The site on this PH domain-containing protein posed a problem of mixed chemistry. It consisted of short stretches of helix and the loops joining them, where small nonpolar groups, aromatic rings and accessible backbone lay among acidic and basic side chains. An antibody Fv had to cover the nonpolar surface while supplying partners for the polar groups that it shielded from water.

Target sequence: MTEQDREKWMARFQVRLAMQPGVDRTVVLRAVKDVAGHCAVTGEHPRAAFGDPDAYAVRAAARLVPADRAARAERHGKVRDAIDSVRKKAGDLSGL

Starting Fv: VH: QVQLVQSGAEVKKPGASVKVSCKASGYTFLSYAIHWVRQAPGQGLEWMGNILPRLNVQNYAEKFKNRVTMTRDTSISTAYMELSRLRSDDTAVYYCARNKSGIGFAYWGQGTLVTVSS VL: DIVMTQSPLSLPVTPGEPASISCRSSQNLLDSDGNSALEWYLQKPGQSPQLLIYKASNRFSGVPDRFSGSGSGTDFTLKISRVEAEDVGVYYCFQSLDIPLTFGQGTKVEIK

Co-folded model of the target and the binder:
């Protein structure tokens, strides 16, 4: 398997991943980082570590889309809590 | 020093399940896949599958896909292989193994004998 | 699946004599770096397998220089220049290129 075959695996994986429901650029970038990071540490070929790129794209989306939604919801809640805290503090000061 | 220490021998009846553990030490558990390889008495080595602990991703050989589950507990650096619906030809020594970066399976557990008999 | 075929399956040897084991893969094992994803393992009686050779021709740390691997693509050979009593066991070739990862059938080397 040649350098072109590794690049073909990654390119096909990304295309198939982007076709999955709920996948946006953030999910694609995280998935690429996960694959590249594992392969860089272990020296394993992506097919040897993750198998068929089409099949892995389905599994990666199933894992990453819910995790991305949860992370966005948590960050949004923290921003709202911070805004509410500022509004309460400002109200206390205006009662002066 | 990388070390893989497996759970002890098991005797099971046909139809039961077995869960073999592989406790890792001496390296960053999350960074490397754990592979499971078995060997029936007098037979060759057979790759069963792997688990990538950071991602919780598994790949199974087709022969085992419907009966094997590979899991891990990252808090105790331990991988597990569970084989269900056991039959007598599942009698084997089960090994866990880890790749050394860019090299091969340099690290093996001591093996776990699973005997399936009536 | 990539099928790994070893020959011979049984290899009785006299101590001090050379030994040669053949392994053939059903698909080309060359990776993107020009290395073959081909390994050799020895399993001594009662022991876990141990890595001898990786990338077809590189000796793993601590492996004596009487062991050498050669070949590329689909046709590979392990040679032991002078067999010693401690070399008895079963030798396996193994491909690490594509899932399912696969072993050859094994070659049992024994003293005759």

All structures and binding outcomes described here came from computational prediction, and none was measured. Numbering runs sequentially along each chain rather than following an antibody convention. Binder residues are marked HC (heavy chain) or LC (light chain), and unmarked residues belong to the target.

In the starting model, HC CDR-H1 and CDR-H3 met Val41 and Thr42 at the end of a helix, and HC His35 hydrogen-bonded to Glu44 in the following loop. CDR-H2 covered His38, Phe50 and Tyr56. LC CDR-L3 rested on Arg47, Ala48 and Gly51, while CDR-L1 reached the target's N-terminal segment.

Round 1 tested HC Ser31Ala, which was predicted to bind better than the starting design. This CDR-H1 residue only grazed His38, Val41 and Thr42, both before and after the mutation, so the contacts did not explain the gain. Removing a hydroxyl with no evident partner may have lowered the cost of excluding water near Val41. HC Ala31 was carried forward.

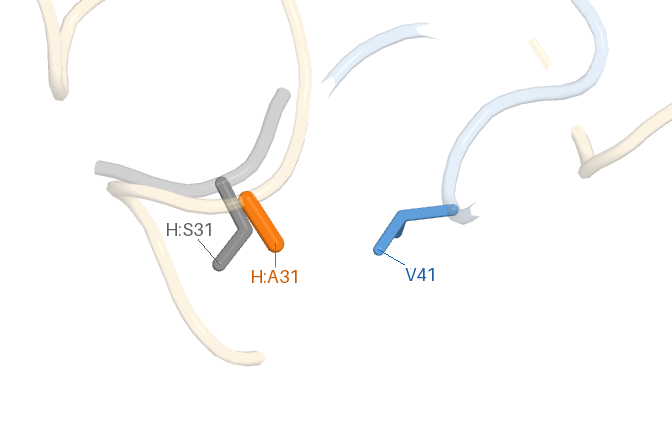
HC Ser31Ala beside Val41, with the old side chain in gray, the new one in orange and target residues in blue, as in all close-ups. Throughout, dashed lines are the polar contacts of just the one model drawn; the description keeps to bonds found in a majority of the models.

In round 2, HC Ala31Asp gave a large predicted loss against the best design so far. The aspartate pressed against Val41, where alanine had made only glancing contact. Elsewhere, HC Asn59 no longer packed on Phe50, nor HC Asn99 on Glu44. A carboxylate is costly to desolvate and valine offers it nothing in return, which probably unsettled the wider interface. Alanine was retained.

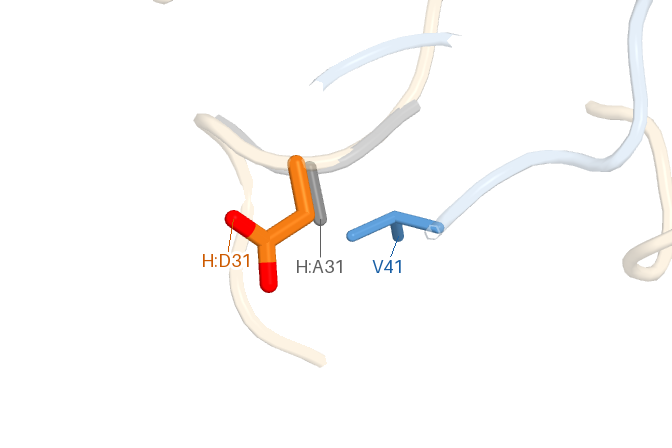
HC Ala31Asp next to Val41.

Round 3 combined HC Ser101Ala with LC Asp33Glu/Ile99Gln and was predicted to stabilize the complex. In CDR-H3, HC Ala101 stayed against Thr42 but gave up the serine's hydrogen bond to the Val41 backbone. In CDR-L1, LC Glu33 rested on Thr2 in place of the aspartate's salt bridge with Arg6. In CDR-L3, LC Gln99 preserved the isoleucine's packing on Ala48 and Gly51 and added hydrogen bonds to the backbone of Ala48 and Ala49. HC Asn50 also gained a bond to the Ala49 backbone. Glutamine plausibly suited this helix by pairing a nonpolar stem with a polar tip, although its contribution was not isolated. All three mutations were carried forward.

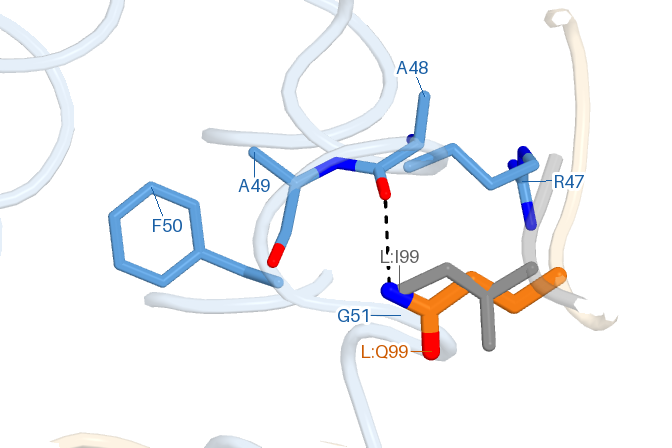
LC Ile99Gln with Arg47, Ala48, Ala49, Phe50 and Gly51.

HC Asn56Asp, in round 4, left predicted binding essentially unchanged. Neither side chain at this CDR-H2 position made lasting contact with the target, so the added charge presumably stayed in solvent. The round 3 design remained the best so far.

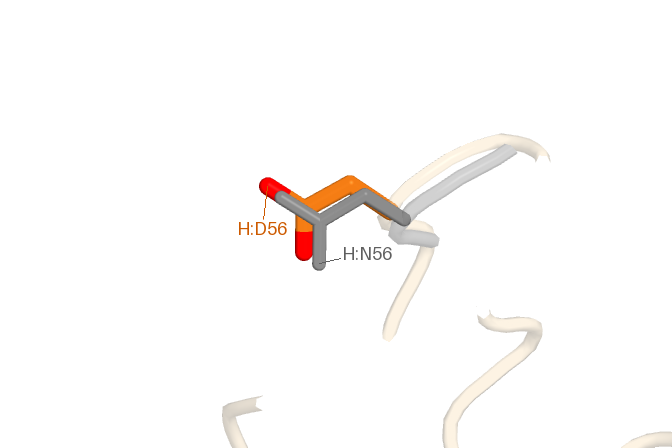
HC Asn56Asp, with no target residue near enough to be drawn.

For round 5, HC Ala31Asp/Arg54Lys with LC Gln99Asn was far inferior by the score. HC Asp31 again lay against Val41, and HC Lys54 did not maintain the arginine's salt bridge with Asp34. LC Asn99, one methylene shorter than glutamine, kept only the contact with Gly51 and lost both backbone hydrogen bonds. A salt bridge between LC Asp98 and Arg47 reappeared without offsetting these changes. Because HC Ala31Asp had caused a large predicted loss by itself, the cost of the other two mutations could not be judged. None was kept.

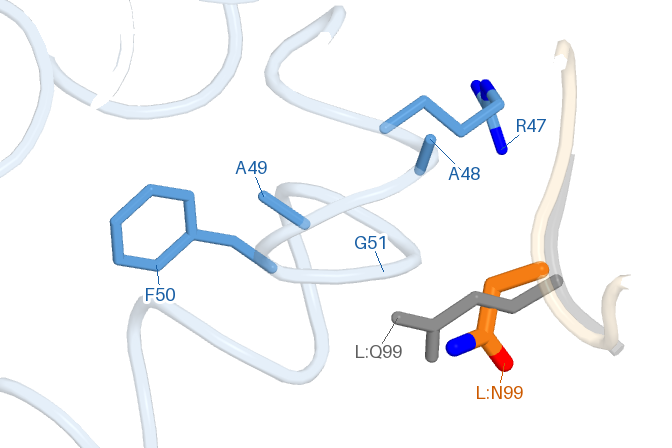
LC Gln99Asn with Arg47, Ala48, Ala49, Phe50 and Gly51.

Round 6 introduced HC Tyr32Asp/Ala33Pro/Asn99Asp, and the variant was predicted to bind far worse. No reliable pose emerged, so only the former contacts could be interpreted. HC Tyr32 had covered Val41 and Thr42, HC Ala33 had lain near His38 and Glu44, and HC Asn99 had bonded to the Thr42 backbone while resting on Glu44. Replacing an aromatic cover with a charge, placing an acid beside Glu44 and constraining CDR-H1 with proline could each have contributed. The set was discarded.

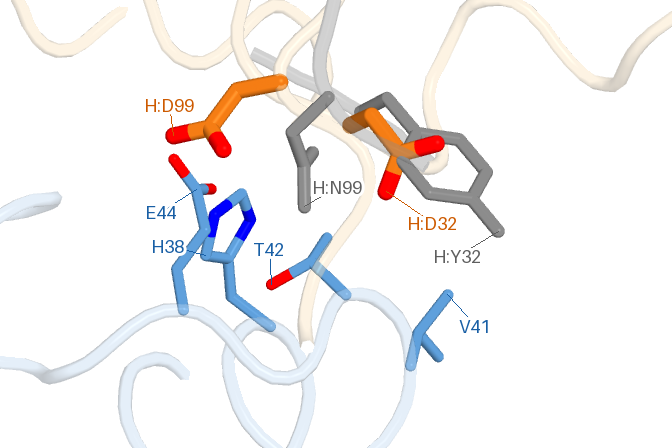
HC Asn99Asp and HC Tyr32Asp laid onto the earlier design's pose, with His38, Val41, Thr42 and Glu44.

In round 7, HC Leu55Arg with LC Asp31Thr/Ser96Met was predicted to destabilize the complex severely. This variant also could not be placed with confidence. HC Leu55 had packed on Asp34 and Phe50, whereas LC Asp31 had no persistent contact and LC Ser96 only brushed Ala48. Arginine might have paired with Asp34, but it would also have replaced a compact nonpolar contact with a long cation in the vicinity of Arg30 and Arg63. That explanation remained tentative, and the mutations were dropped.

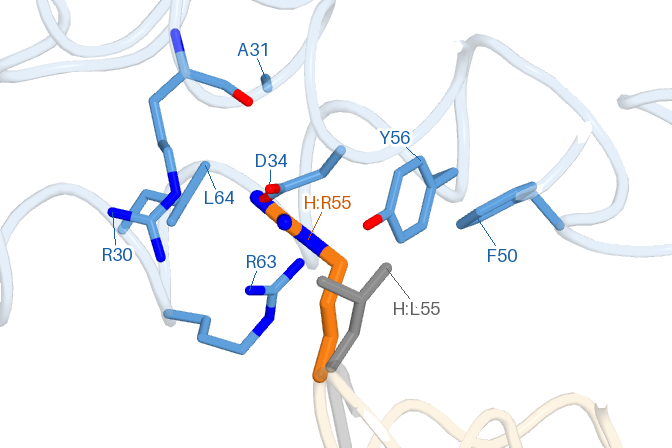
HC Leu55Arg laid onto the earlier design's pose, with Arg30, Ala31, Asp34, Phe50, Tyr56, Arg63 and Leu64.

LC Asp98Leu, tested alone in round 8, produced a predicted loss. Both side chains at this CDR-L3 position packed on Arg47, and the contact between LC Ser32 and Asp5 disappeared in the variant. Leucine could lie along the arginine but could not complement its charge. Electrostatic attraction therefore seemed to matter here, even though the aspartate's salt bridge was not present in every model. LC Asp98 was retained.

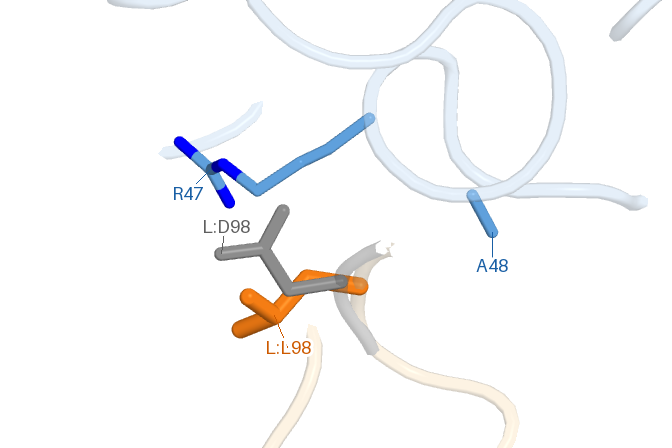
LC Asp98Leu beside Arg47 and Ala48.

Round 9 paired HC Tyr32Leu/Leu55Tyr with LC Leu97Tyr and was predicted to bind much worse. The pose was too uncertain to assign new contacts. The mutations altered both the cover over Val41 and Thr42 and the packing on Asp34 and Phe50, and enlarged a CDR-L3 residue that had only skimmed Arg47 and Ala48. Since all three side chains remained largely hydrophobic, shape may have mattered more than polarity. The best design so far was unchanged.

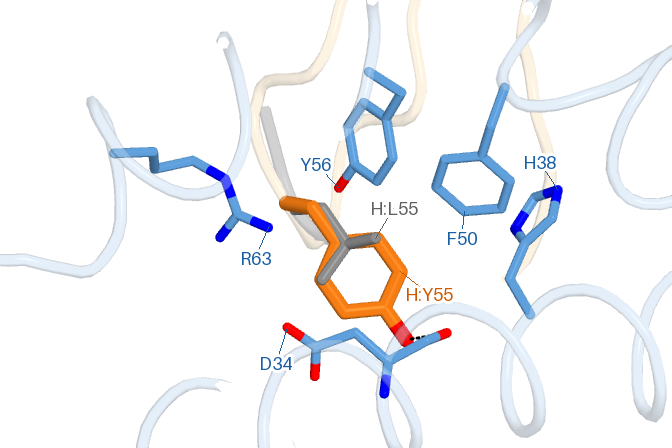
HC Leu55Tyr with Asp34, His38, Phe50, Tyr56 and Arg63.

A large predicted loss followed HC Ala31Thr/Tyr32Val with LC Asp98Leu in round 10. No dependable binding mode was found. Two β-branched residues now occupied the part of CDR-H1 that had faced Val41 and Thr42, and valine probably lacked the reach of the tyrosine ring. The variant also carried the LC mutation that had been unfavorable alone, so responsibility could not be divided. It was set aside.

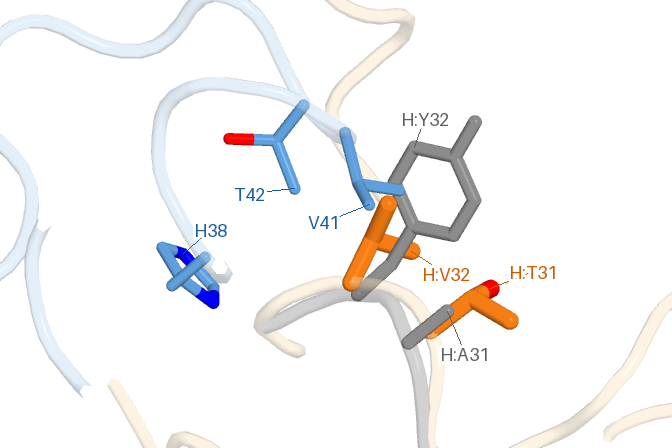
HC Tyr32Val and HC Ala31Thr laid onto the earlier design's pose, with His38, Val41 and Thr42.

In round 11, HC Asn99His with LC Glu33Gly/Leu97Trp was inferior by the score. HC His99 still packed on Glu44 but lacked the asparagine's bond to the Thr42 backbone. LC Gly33 lost most of the contact with Thr2, and LC Trp97, despite its size, touched Arg47 and Ala48 as lightly as leucine had. LC Ser32 traded packing on Asp5 for hydrogen bonds, while LC Asp31 came close to that same acid and LC Gln99 lost its bond to Ala49. Lost backbone bonds and like-charge repulsion were both plausible causes. These mutations were not kept.

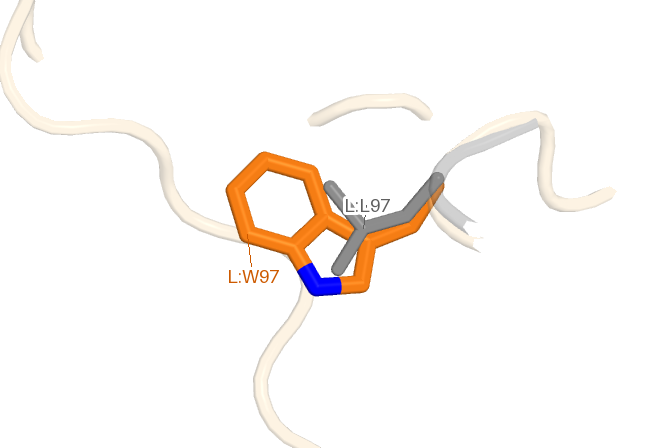
LC Leu97Trp, with no target residue close enough to be shown.

Round 12 examined HC Ala31Pro/Gly102Glu with LC Leu97Phe, which was predicted to destabilize the complex greatly. HC Pro31 packed on Val41 and LC Phe97 reached Met1. However, HC Glu102 only grazed Thr42 and Gly43, whereas the glycine had formed a backbone-to-backbone hydrogen bond with Thr42. HC Ala101 also lost its packing on Thr42, and HC Arg54 its salt bridge with Asp34. Glycine may have allowed a close approach of CDR-H3 that a larger, charged residue prevented, although this was not tested separately. The variant was discarded.

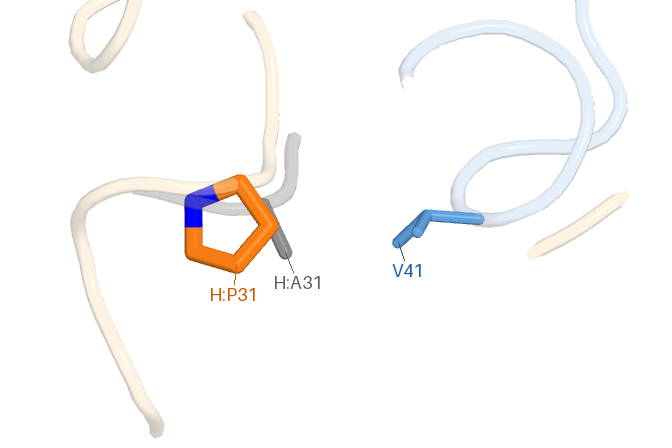
HC Ala31Pro next to Val41.

HC Asn56Asp with LC Ser32Asp/Ala37Trp gave a predicted gain in round 13. HC Asp56 again stayed clear of the target, and LC Asp32 packed on Thr2 where the serine had packed on Asp5. LC Ala37 in CDR-L1 had made no stable contact, but the tryptophan reached Glu44 and His45, laying a broad ring against the target loop. LC Leu97 additionally packed on His45 and formed a backbone-to-backbone bond with Ala48. As HC Asn56Asp had been neutral alone, the gain probably came from the LC pair, with the tryptophan the more evident but unproven contributor. All three were carried forward.

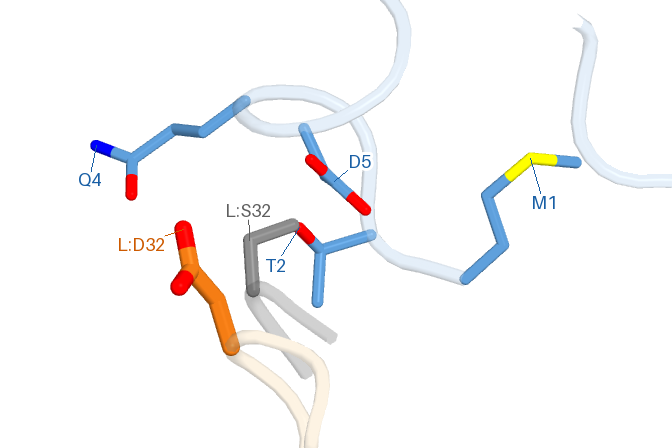
LC Ser32Asp with Met1, Thr2, Gln4 and Asp5.

Round 14 tested HC Asn50Ser/Leu52Gln/Asn99Ser, and predicted binding was far worse than for the new best design so far. HC Ser50 lost the asparagine's bond to the Ala49 backbone, and HC Ser99 lost the bond to Thr42 and most of the contact with Glu44. HC Gln52 kept the leucine's packing on His38 and Phe50 and made its own bond to the Ala49 backbone. Elsewhere, HC Asn59 no longer packed on Phe50, nor HC Ala101 on Thr42, and LC Asp32 approached the like-charged Asp5. The serines were probably too short to replace the amides, and glutamine may have been too polar for the aromatic patch. None was retained.

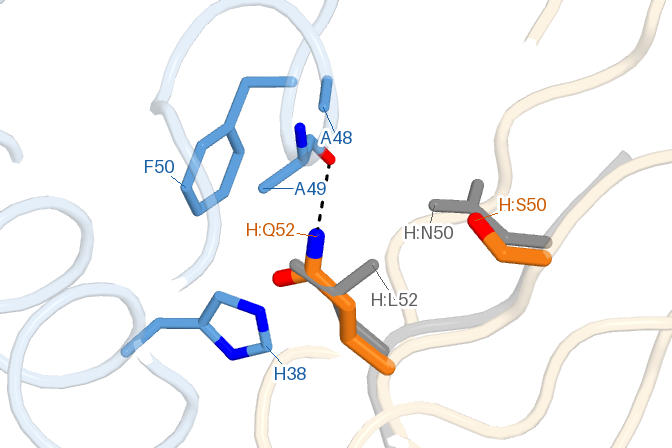
HC Leu52Gln and HC Asn50Ser with His38, Ala48, Ala49 and Phe50.

In round 15, the single mutation HC Lys100Tyr brought a large predicted loss. Both residues made only marginal contact with Thr42. The neighboring HC Ala101 exchanged its packing on Thr42 for a backbone hydrogen bond, a small change that did not account for the size of the effect. The lysine may have supported the CDR-H3 conformation or offered a favorable charge, and it was kept.

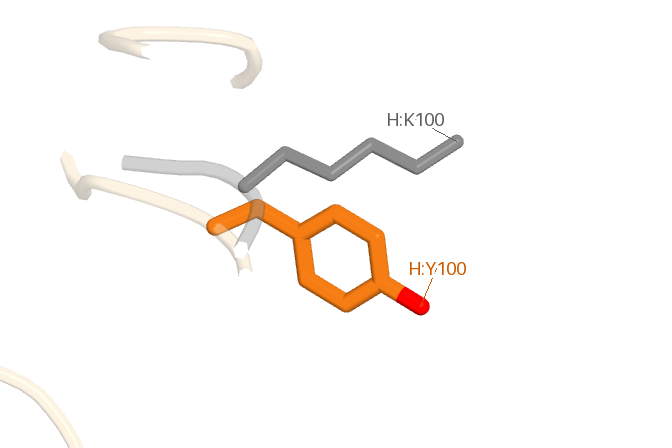
HC Lys100Tyr, with no target residue within drawing distance.

HC Ala101Ser, in round 16, was about equal by the score. The serine kept the packing on Thr42 and restored the hydrogen bond to the Val41 backbone, and LC Glu33 gained a salt bridge with Arg6. These polar contacts may have only repaid their desolvation cost. The result also suggested that the round 3 gain had come mainly from the LC mutations, although the background had since changed. Alanine was retained.

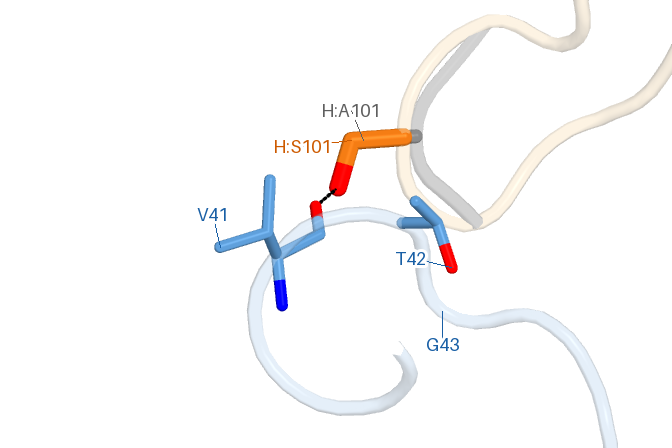
HC Ala101Ser with Val41, Thr42 and Gly43.

The best design overall was that of round 13, which carried HC Ser31Ala/Asn56Asp/Ser101Ala and LC Ser32Asp/Asp33Glu/Ala37Trp/Ile99Gln. It was predicted to bind far better than the starting design, and its interface was modelled with confidence.

Final Fv: VH: QVQLVQSGAEVKKPGASVKVSCKASGYTFLAYAIHWVRQAPGQGLEWMGNILPRLDVQNYAEKFKNRVTMTRDTSISTAYMELSRLRSDDTAVYYCARNKAGIGFAYWGQGTLVTVSS VL: DIVMTQSPLSLPVTPGEPASISCRSSQNLLDDEGNSWLEWYLQKPGQSPQLLIYKASNRFSGVPDRFSGSGSGTDFTLKISRVEAEDVGVYYCFQSLDQPLTFGQGTKVEIK

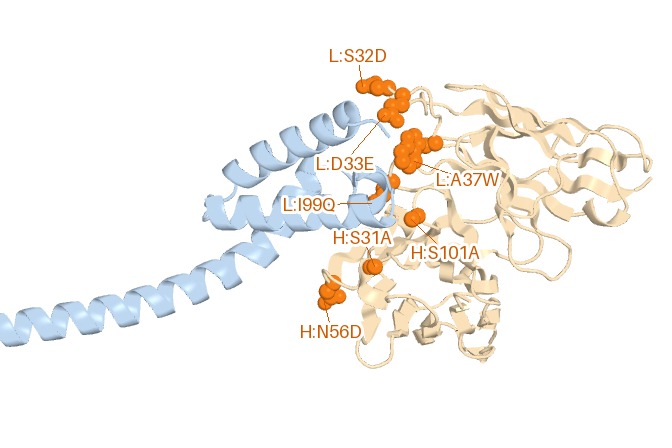
The whole final complex, with the target in pale blue, the binder in pale orange and side chains that differ from the start as orange spheres.

Taken together, the predictions favored a binder that combined close packing with hydrogen bonds to the target backbone. At Val41 and Thr42, this meant alanine at HC 31, tyrosine at HC 32, either alanine or serine at HC 101, and the backbone bonds made by HC Asn99 and HC Gly102. HC Leu52 and HC Leu55 supplied nonpolar cover for Phe50, while the amides of HC Asn50, HC Asn59 and LC Gln99 engaged the backbone of Ala48 and Ala49. The loop at Glu44 and His45 accepted a hydrogen bond from HC His35 and a large aromatic ring at LC 37, and Arg47 was better matched by an acid than by leucine at LC 98.

The clearest changes to avoid were an acid against Val41, loss of the charge at LC 98, and tyrosine in place of HC Lys100, despite that residue's slight contact. Replacing HC Tyr32, HC Leu55 or HC Gly102, shortening the backbone-binding amides, and placing aromatic residues at LC 97 were also disfavored, though only in combinations that left individual effects uncertain.